Biochemist: The target is an IclR family transcriptional regulator domain-containing protein from Actinomycetes.

Target sequence: PQTLVTDVGVRLPAHLTATGRAILAHLSRPHVRALFPGPAAFPMRTDRGPAGPAQLRQLLRAETERGWAVEDGYVTAGFATVADAVFDHGGHPIAAVGVTLRHHCPDDAIECGQTWPQLAGRVKVTAAALTAALHGRRGGS

Starting minibinder sequence: MKIELARYNDKDDEFEKAIADFPFDDDEDFLLAVGLVYKDKIIPVEVDVKDGKEKEVDVDDDMVLVIKPNGGVILKKKKN

Predicted structure:
Amino acid sequence: PQTLVTDVGVRLPAHLTATGRAILAHLSRPHVRALFPGPAAFPMRTDRGPAGPAQLRQLLRAETERGWAVEDGYVTAGFATVADAVFDHGGHPIAAVGVTLRHHCPDDAIECGQTWPQLAGRVKVTAAALTAALHGRRGGS
Amino acid sequence: MKIELARYNDKDDEFEKAIADFPFDDDEDFLLAVGLVYKDKIIPVEVDVKDGKEKEVDVDDDMVLVIKPNGGVILKKKKN
Repeated sequence: PQTLVTDVGVRLPAHLTATGRAILAHLSRPHVRALFPGPAAFPMRTDRGPAGPAQLRQLLRAETERGWAVEDGYVTAGFATVADAVFDHGGHPIAAVGVTLRHHCPDDAIECGQTWPQLAGRVKVTAAALTAALHGRRGGS
Repeated sequence: MKIELARYNDKDDEFEKAIADFPFDDDEDFLLAVGLVYKDKIIPVEVDVKDGKEKEVDVDDDMVLVIKPNGGVILKKKKN
């Protein structure tokens, strides 16, 4: 599929994207609640992804613990993204970087998700280097 | 390839820039994914940086996100 950046004004929903959630995972809970106050704040693009505050909170908790974010088919069927955040000197997330790849998992593919940590490792090296270049530090949740 | 994040800091009248290696080759089938924080908003984009074309995404009435073919991602003011 084509990129989503070819049009003026087109943005992806933050709760559905790995880059968006990599950032959200490091924001305060009140800040996240202000961005996502109720069901109307959760537009969906596919039948996958967090459709409400509880589902988002569950994903963010896991992503904070894991140290990187992933989405598989939340934005576009057949595509997945792995991402990690970039921080300023105060430990605030100011950006995230990631990679989007074609992804097809046959129903019985046990090893389908096993590439995420290796892919995340490549992305995290870039994210950490960007943080270092900004004289930043990885902040807590 | 490399990725550059840049945005203009009005208070200091200078660009805040960071450059890092992005360890994905020209022969890999990928899109660059970037999220930026601006005025408490999060702006996720996905872009094909290998097609040689500069891309723009509006982020505010007076701000635009520019994605360069070399992986540069710049948040800047629109020209008057």

Structural biologist: All the structures and binding outcomes here are computer predictions, not measurements.

Biochemist: What does Ile42→Leu do in the binder's fourth strand?

Structural biologist: Ile42 rests against the target's Ala14, Ile23 and Leu24. The variant is predicted to bind worse than its parent, the best design so far, and is dropped. Leucine keeps those partners and adds target Gly20, but binder Ile3 loses target Leu130. Isoleucine's branching may fit this hydrophobic patch better.

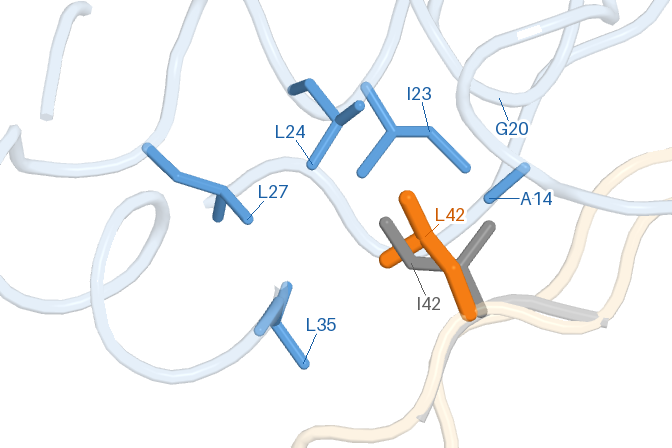
Ile42→Leu, with the old side chain gray, the new one orange and target residues, including Ala14, Gly20, Ile23 and Leu24, blue. Each close-up shows one of several predicted models, with close polar atoms joined by dashes; some don't hold up in repeat predictions, and the text doesn't count them.

Biochemist: How about Lys17→Leu/Ala33→Ser/Asp60→Ser?

Structural biologist: Ala33, in strand three, pairs its backbone with target Gly98. Lys17 grazes target Ala133 and Leu134, while Asp60 has no lasting contact. The combination is expected to hurt, so the parent stays. Ser33 keeps the pairing, and neither of the others engages the target. The contacts offer no clear explanation.

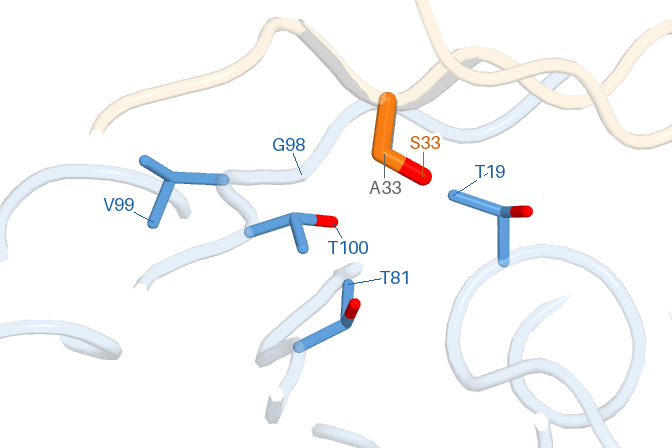
Ala33→Ser near target Thr19, Thr81, Gly98 and Thr100.

Biochemist: And Leu5→Trp/Ala20→Ile/Pro44→Met?

Structural biologist: Leu5 and Ala20, in the first two strands, meet the target helix around Leu130. Pro44 pairs with target Leu12's backbone and touches Ala14 and Thr17 there. These substitutions are expected to reduce affinity and are discarded. Each larger side chain finds a new partner, but the Leu12 pairing disappears, and binder Ile3 and Ala18 lose their helix contacts. Added bulk may disturb the binder's seating.

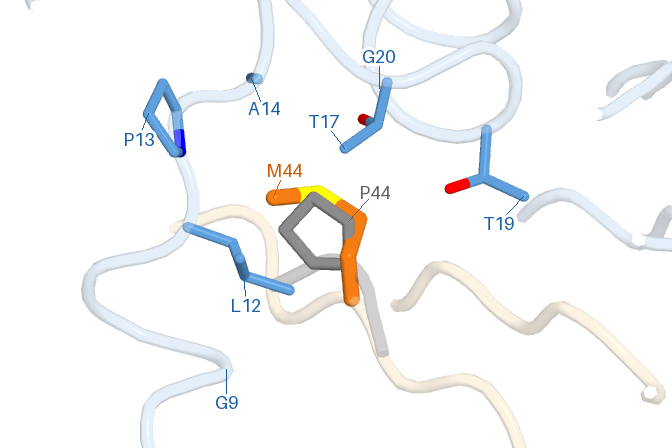
Pro44→Met beside target Leu12, Ala14, Thr17 and Gly20.

Biochemist: What happens with Phe22→Arg/Phe24→Tyr/Asp40→Tyr?

Structural biologist: Phe22 in strand two and Phe24 in the following loop lie between the target's Val99 strand and its Arg122 helix. Asp40, in another loop, skims target His31 and Leu35. This variant is predicted to bind far worse and is dropped. It has no reliable bound arrangement, so I can't describe new contacts. Putting charge and polarity into a largely hydrophobic site is a plausible cause.

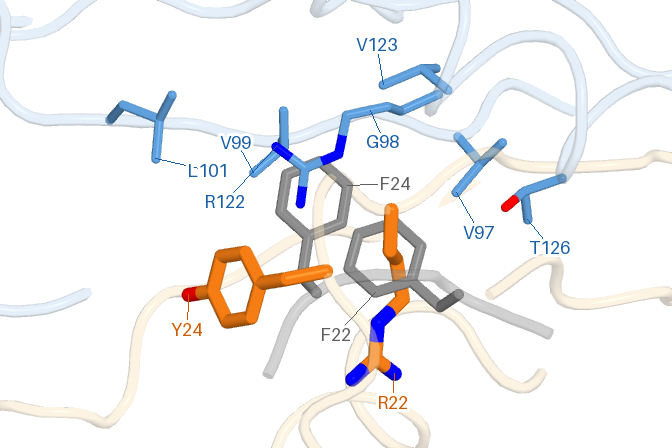
Phe22→Arg/Phe24→Tyr overlaid on the parent's pose, with target Val97, Val99, Arg122 and Thr126.

Biochemist: What about Arg7→Lys/Ala33→Gln/Glu46→Arg?

Structural biologist: Arg7 brushes target Ile94, and Ala33 sits on target Gly98. Glu46, in strand four, hydrogen-bonds to the target's Thr81 and Thr100, near its similarly charged Glu71. Predicted binding is about the same, and the parent stays. Gln33 gains hydrogen bonds to target Thr19, while Arg46 trades glutamate's partners for target Val5 and the Gly9 backbone. Gains and losses may cancel.

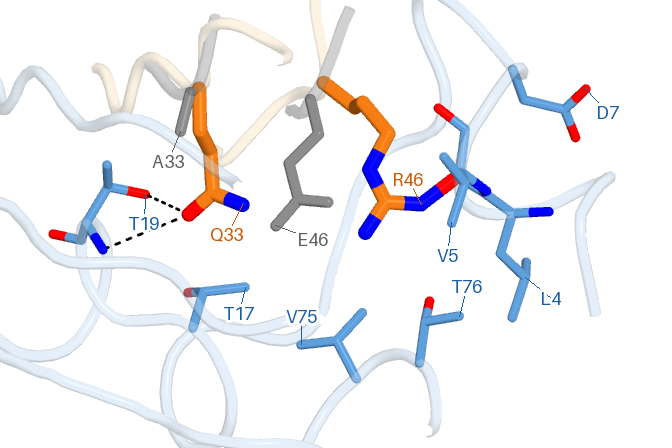
Ala33→Gln/Glu46→Arg with target Val5, Thr17 and Thr19.

Biochemist: How does Ala33→Ser/Gly35→Ala/Lys55→Tyr fare?

Structural biologist: Ala33 and Gly35 pair with the target strand at Gly98 and Ala96, and Lys55, in strand five, hardly reaches target Thr3. The set is expected to enhance affinity and becomes the parent. Both pairings persist, Ala35 meets target Thr19, and Tyr55 covers target Val8 and Gly9. That added packing probably contributes, though no substitution can be credited alone.

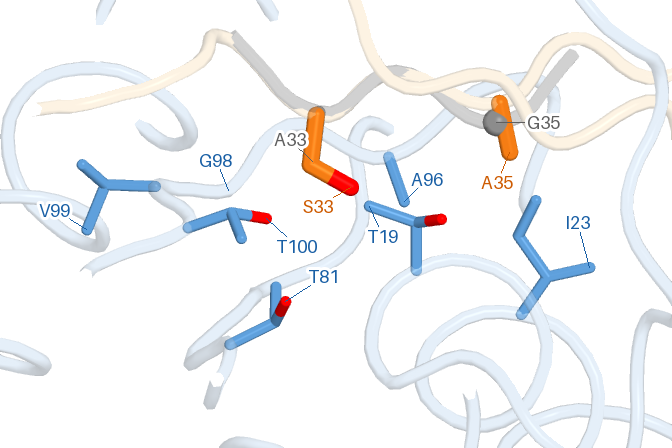
Ala33→Ser/Gly35→Ala alongside target Thr19, Ala96 and Gly98.

Biochemist: What does Ala35→Glu do from there?

Structural biologist: Ala35's methyl group touches target Thr19. Glutamate is expected to hurt greatly, so alanine stays. It hydrogen-bonds to the target's Thr17, Thr19 and Gly20, but other contacts go, including binder Asp29's salt bridge to target Arg102. Burying a larger, charged group probably costs more than the new bonds repay.

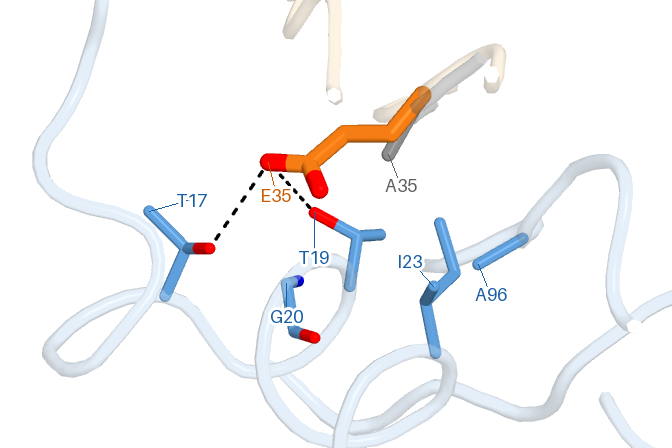
Ala35→Glu among target Thr17, Thr19, Gly20 and Ala96.

Biochemist: And Asp21→Tyr?

Structural biologist: Asp21, in strand two, hydrogen-bonds through its backbone to target Thr126. Expected affinity is essentially unchanged, and the substitution isn't kept. Tyrosine makes the same bond, which suggests that the side chain matters little here.

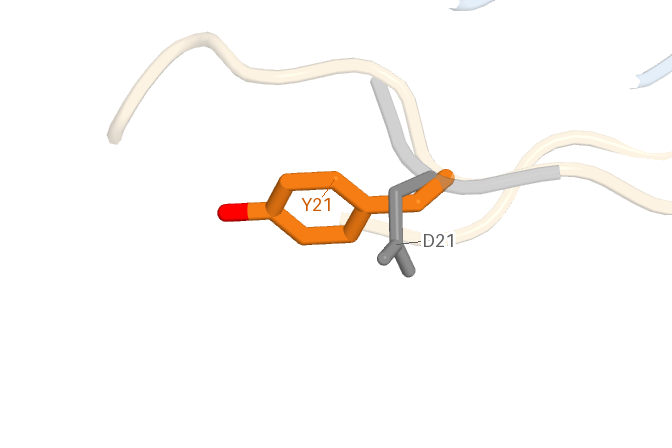
Asp21→Tyr, with no target residue near enough to show.

Biochemist: What comes of Leu5→Ala/Asp21→Thr/Phe24→Ala?

Structural biologist: Leu5 touches target Leu130, Asp21 bonds to target Thr126, and Phe24 nestles against the target's Val99, Leu119 and Arg122. The variant is predicted to bind much worse and is set aside. Ala5 and Thr21 keep their partners, but Ala24 retains only a glancing contact with Arg122. Losing the aromatic ring is the likeliest cause, although it isn't changed in isolation.

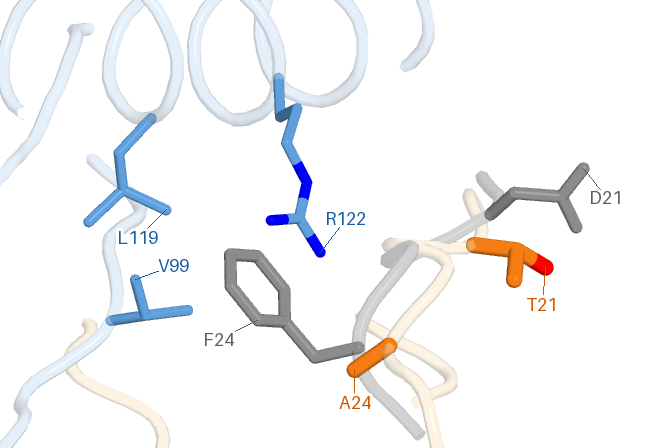
Asp21→Thr/Phe24→Ala with target Val99, Leu119 and Arg122.

Biochemist: What about Leu5→Ile alone?

Structural biologist: Leu5 leans from the first strand onto target Leu130. Isoleucine is expected to help and is carried forward. It touches the same residue, so the contacts don't explain the gain. Its branching near the backbone generally suits a strand, which may contribute.

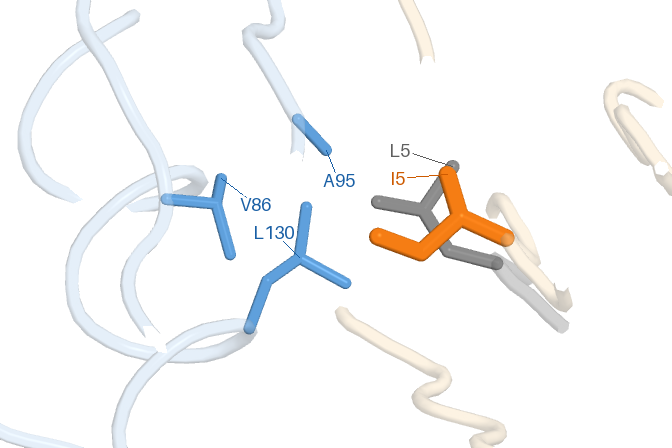
Leu5→Ile near target Val86, Ala95 and Leu130.

Biochemist: And Asp13→Lys/Glu14→Ser/Asp21→Asn?

Structural biologist: All lie in strand two, and of these only Asp21 holds the target, by its backbone bond to Thr126. The variant is predicted to bind better and becomes the parent. Asn21 keeps that bond, Lys13 and Ser14 stay off the interface, and binder Phe24 gains target Val123. Reduced negative charge might matter, but the direct contacts give little explanation.

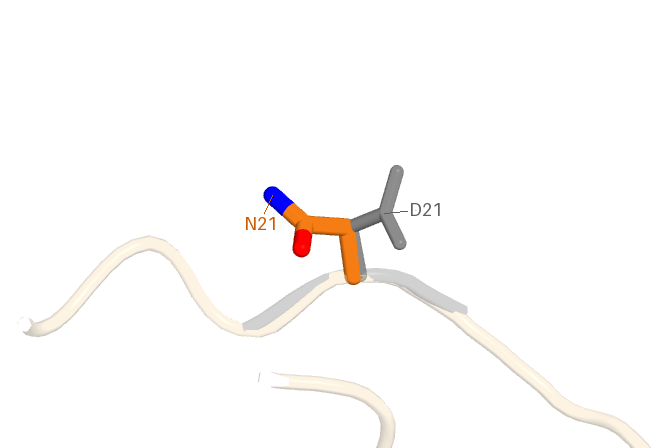
Asp21→Asn, with no target residue within drawing distance.

Biochemist: How does Glu46→Lys compare with that parent?

Structural biologist: Glu46 touches target Leu12 and hydrogen-bonds to target Thr100. Lysine is expected to reduce affinity sharply, so glutamate stays. Lys46 gains a salt bridge to target Glu71 and a backbone bond to target Gly9, yet loses the Thr100 hydrogen bond. That bond may matter more than charge pairing. The earlier arginine variant also loses it, but its accompanying substitutions could compensate.

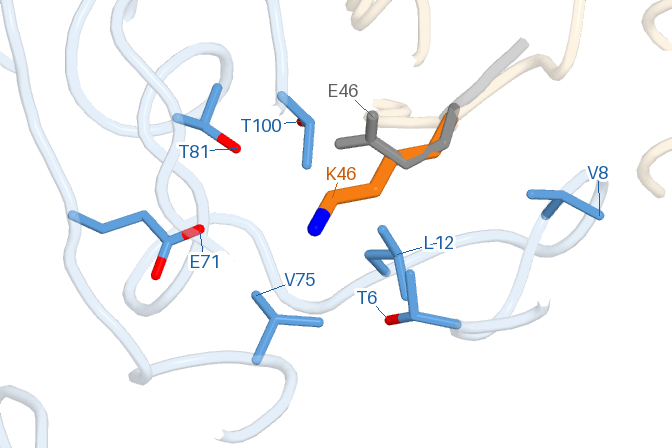
Glu46→Lys amid target Val8, Leu12, Glu71 and Thr100.

Biochemist: What does Leu31→Lys do?

Structural biologist: Leu31, in strand three, both pairs with target Thr100's backbone and lies against that residue. The substitution is expected to hurt badly and is dropped. Lysine preserves the pairing but loses the packing, suggesting that nonpolar cover over Thr100 is valuable.

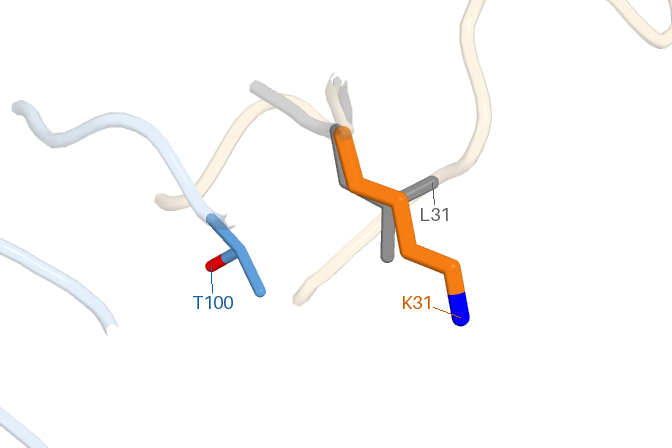
Leu31→Lys next to target Thr100.

Biochemist: How about Ile5→Leu/Arg7→Tyr/Val34→Leu?

Structural biologist: Ile5 contacts target Leu130, Arg7 now rests on target Ile94, and Val34 lightly brushes target Thr19 and Ala96. The variant is predicted to bind far worse, so the parent stands. Tyr7 adds target Leu134 and Leu34 reaches target Val97, but binder Ser33 loses a hydrogen bond to target Thr100. That loss and the reversal of the favorable Ile5 substitution may both contribute.

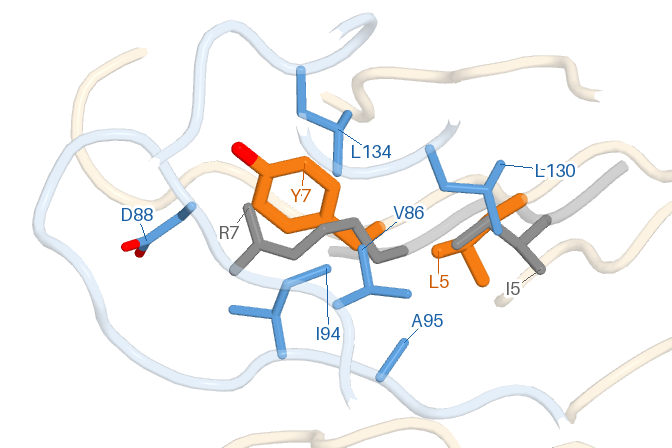
Ile5→Leu/Arg7→Tyr facing target Ile94, Leu130 and Leu134.

Biochemist: And Ser33→Asp?

Structural biologist: Ser33 pairs with target Gly98 and hydrogen-bonds to target Thr100. Aspartate is expected to reduce affinity and isn't retained. It keeps those interactions, adding contact with target Thr81 and a bond to the Thr100 backbone. Perhaps stripping water from its charged group outweighs those gains.

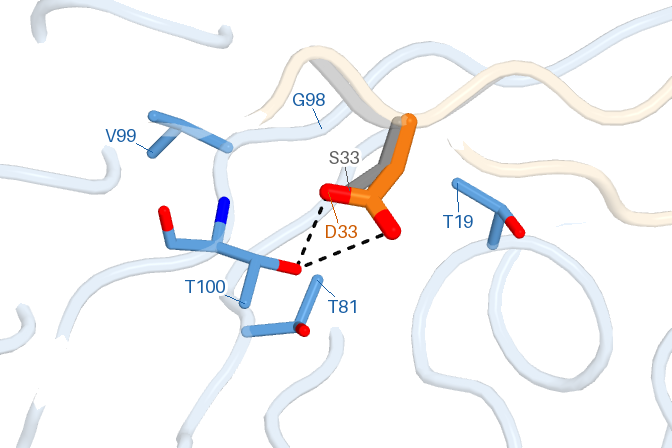
Ser33→Asp beside target Thr81, Gly98 and Thr100.

Biochemist: What happens with Asp48→Gly?

Structural biologist: Asp48 sits in a binder loop against target Val8. Glycine is expected to hurt substantially, so aspartate remains. Gly48 scarcely reaches Val8, and binder Phe22 loses target Val97 and Gly98. A more flexible loop may unsettle the wider interface.

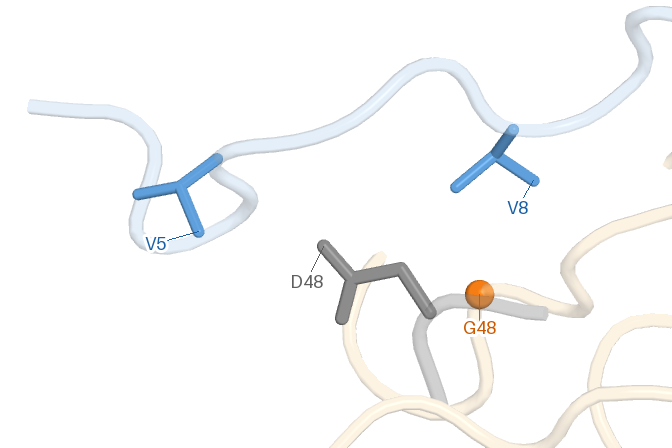
Asp48→Gly near target Val5 and Val8.

Biochemist: What about Val57→Ala?

Structural biologist: Val57, in strand five, lies along the target's Gly9, Val10 and Arg11. The variant is predicted to bind much worse and is discarded. Ala57 makes no lasting contact, and binder Tyr55 loses Gly9 too. Alanine seems too short to hold this target loop.

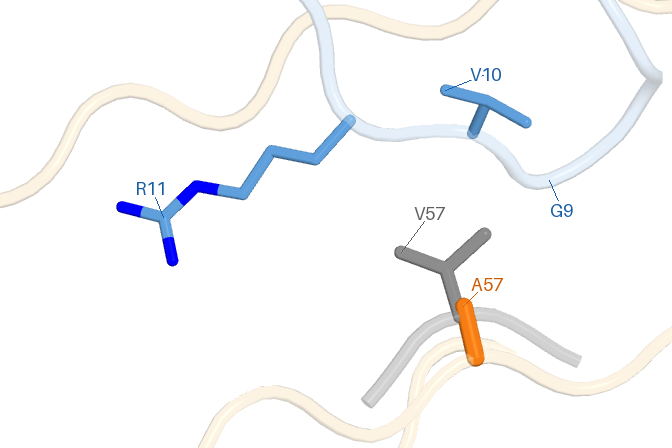
Val57→Ala alongside target Gly9, Val10 and Arg11.

Biochemist: Which design comes out best overall?

Structural biologist: The one carrying Leu5→Ile/Asp13→Lys/Glu14→Ser/Asp21→Asn/Ala33→Ser/Gly35→Ala/Lys55→Tyr. It is predicted to bind far better than the starting design, with a confidently modelled interface.

Its sequence is: MKIEIARYNDKDKSFEKAIANFPFDDDEDFLLSVALVYKDKIIPVEVDVKDGKEYEVDVDDDMVLVIKPNGGVILKKKKN

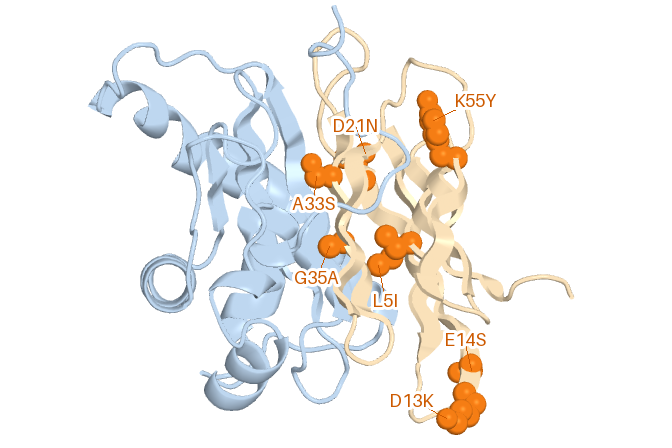
The whole final complex, with the target pale blue, the binder pale orange and side chains that differ from the start as orange spheres.

Biochemist: So what does this target want from a binder?

Structural biologist: The predictions favor a strand whose residues 31, 33, 35 and 37 pair with the target's backbone at Thr100, Gly98, Ala96 and Ile94. Along that binder strand, they favor hydrophobic Leu31 and small, uncharged Ser33 and Ala35. On one side, binder Phe22 and Phe24 supply aromatic packing around target Val99, and Ile5 meets target Leu130. On the other, binder Ile42 and Pro44 fit around target Ala14, while Asp48, Tyr55 and Val57 hold the target loop from Val8 to Arg11. Binder Glu46 supplies a hydrogen bond to target Thr100. The binder's Glu28 and Asp29 form salt bridges to target Arg122 and Arg102, though no variant tests them.

The predictions argue against lysine at binder positions 31 or 46, acidic residues at 33 or 35, and trimming side chains at 48, 57 or, less certainly, 24. They favor modest changes that preserve the existing fit, since several variants gain hydrogen bonds or a salt bridge and are still predicted to bind worse.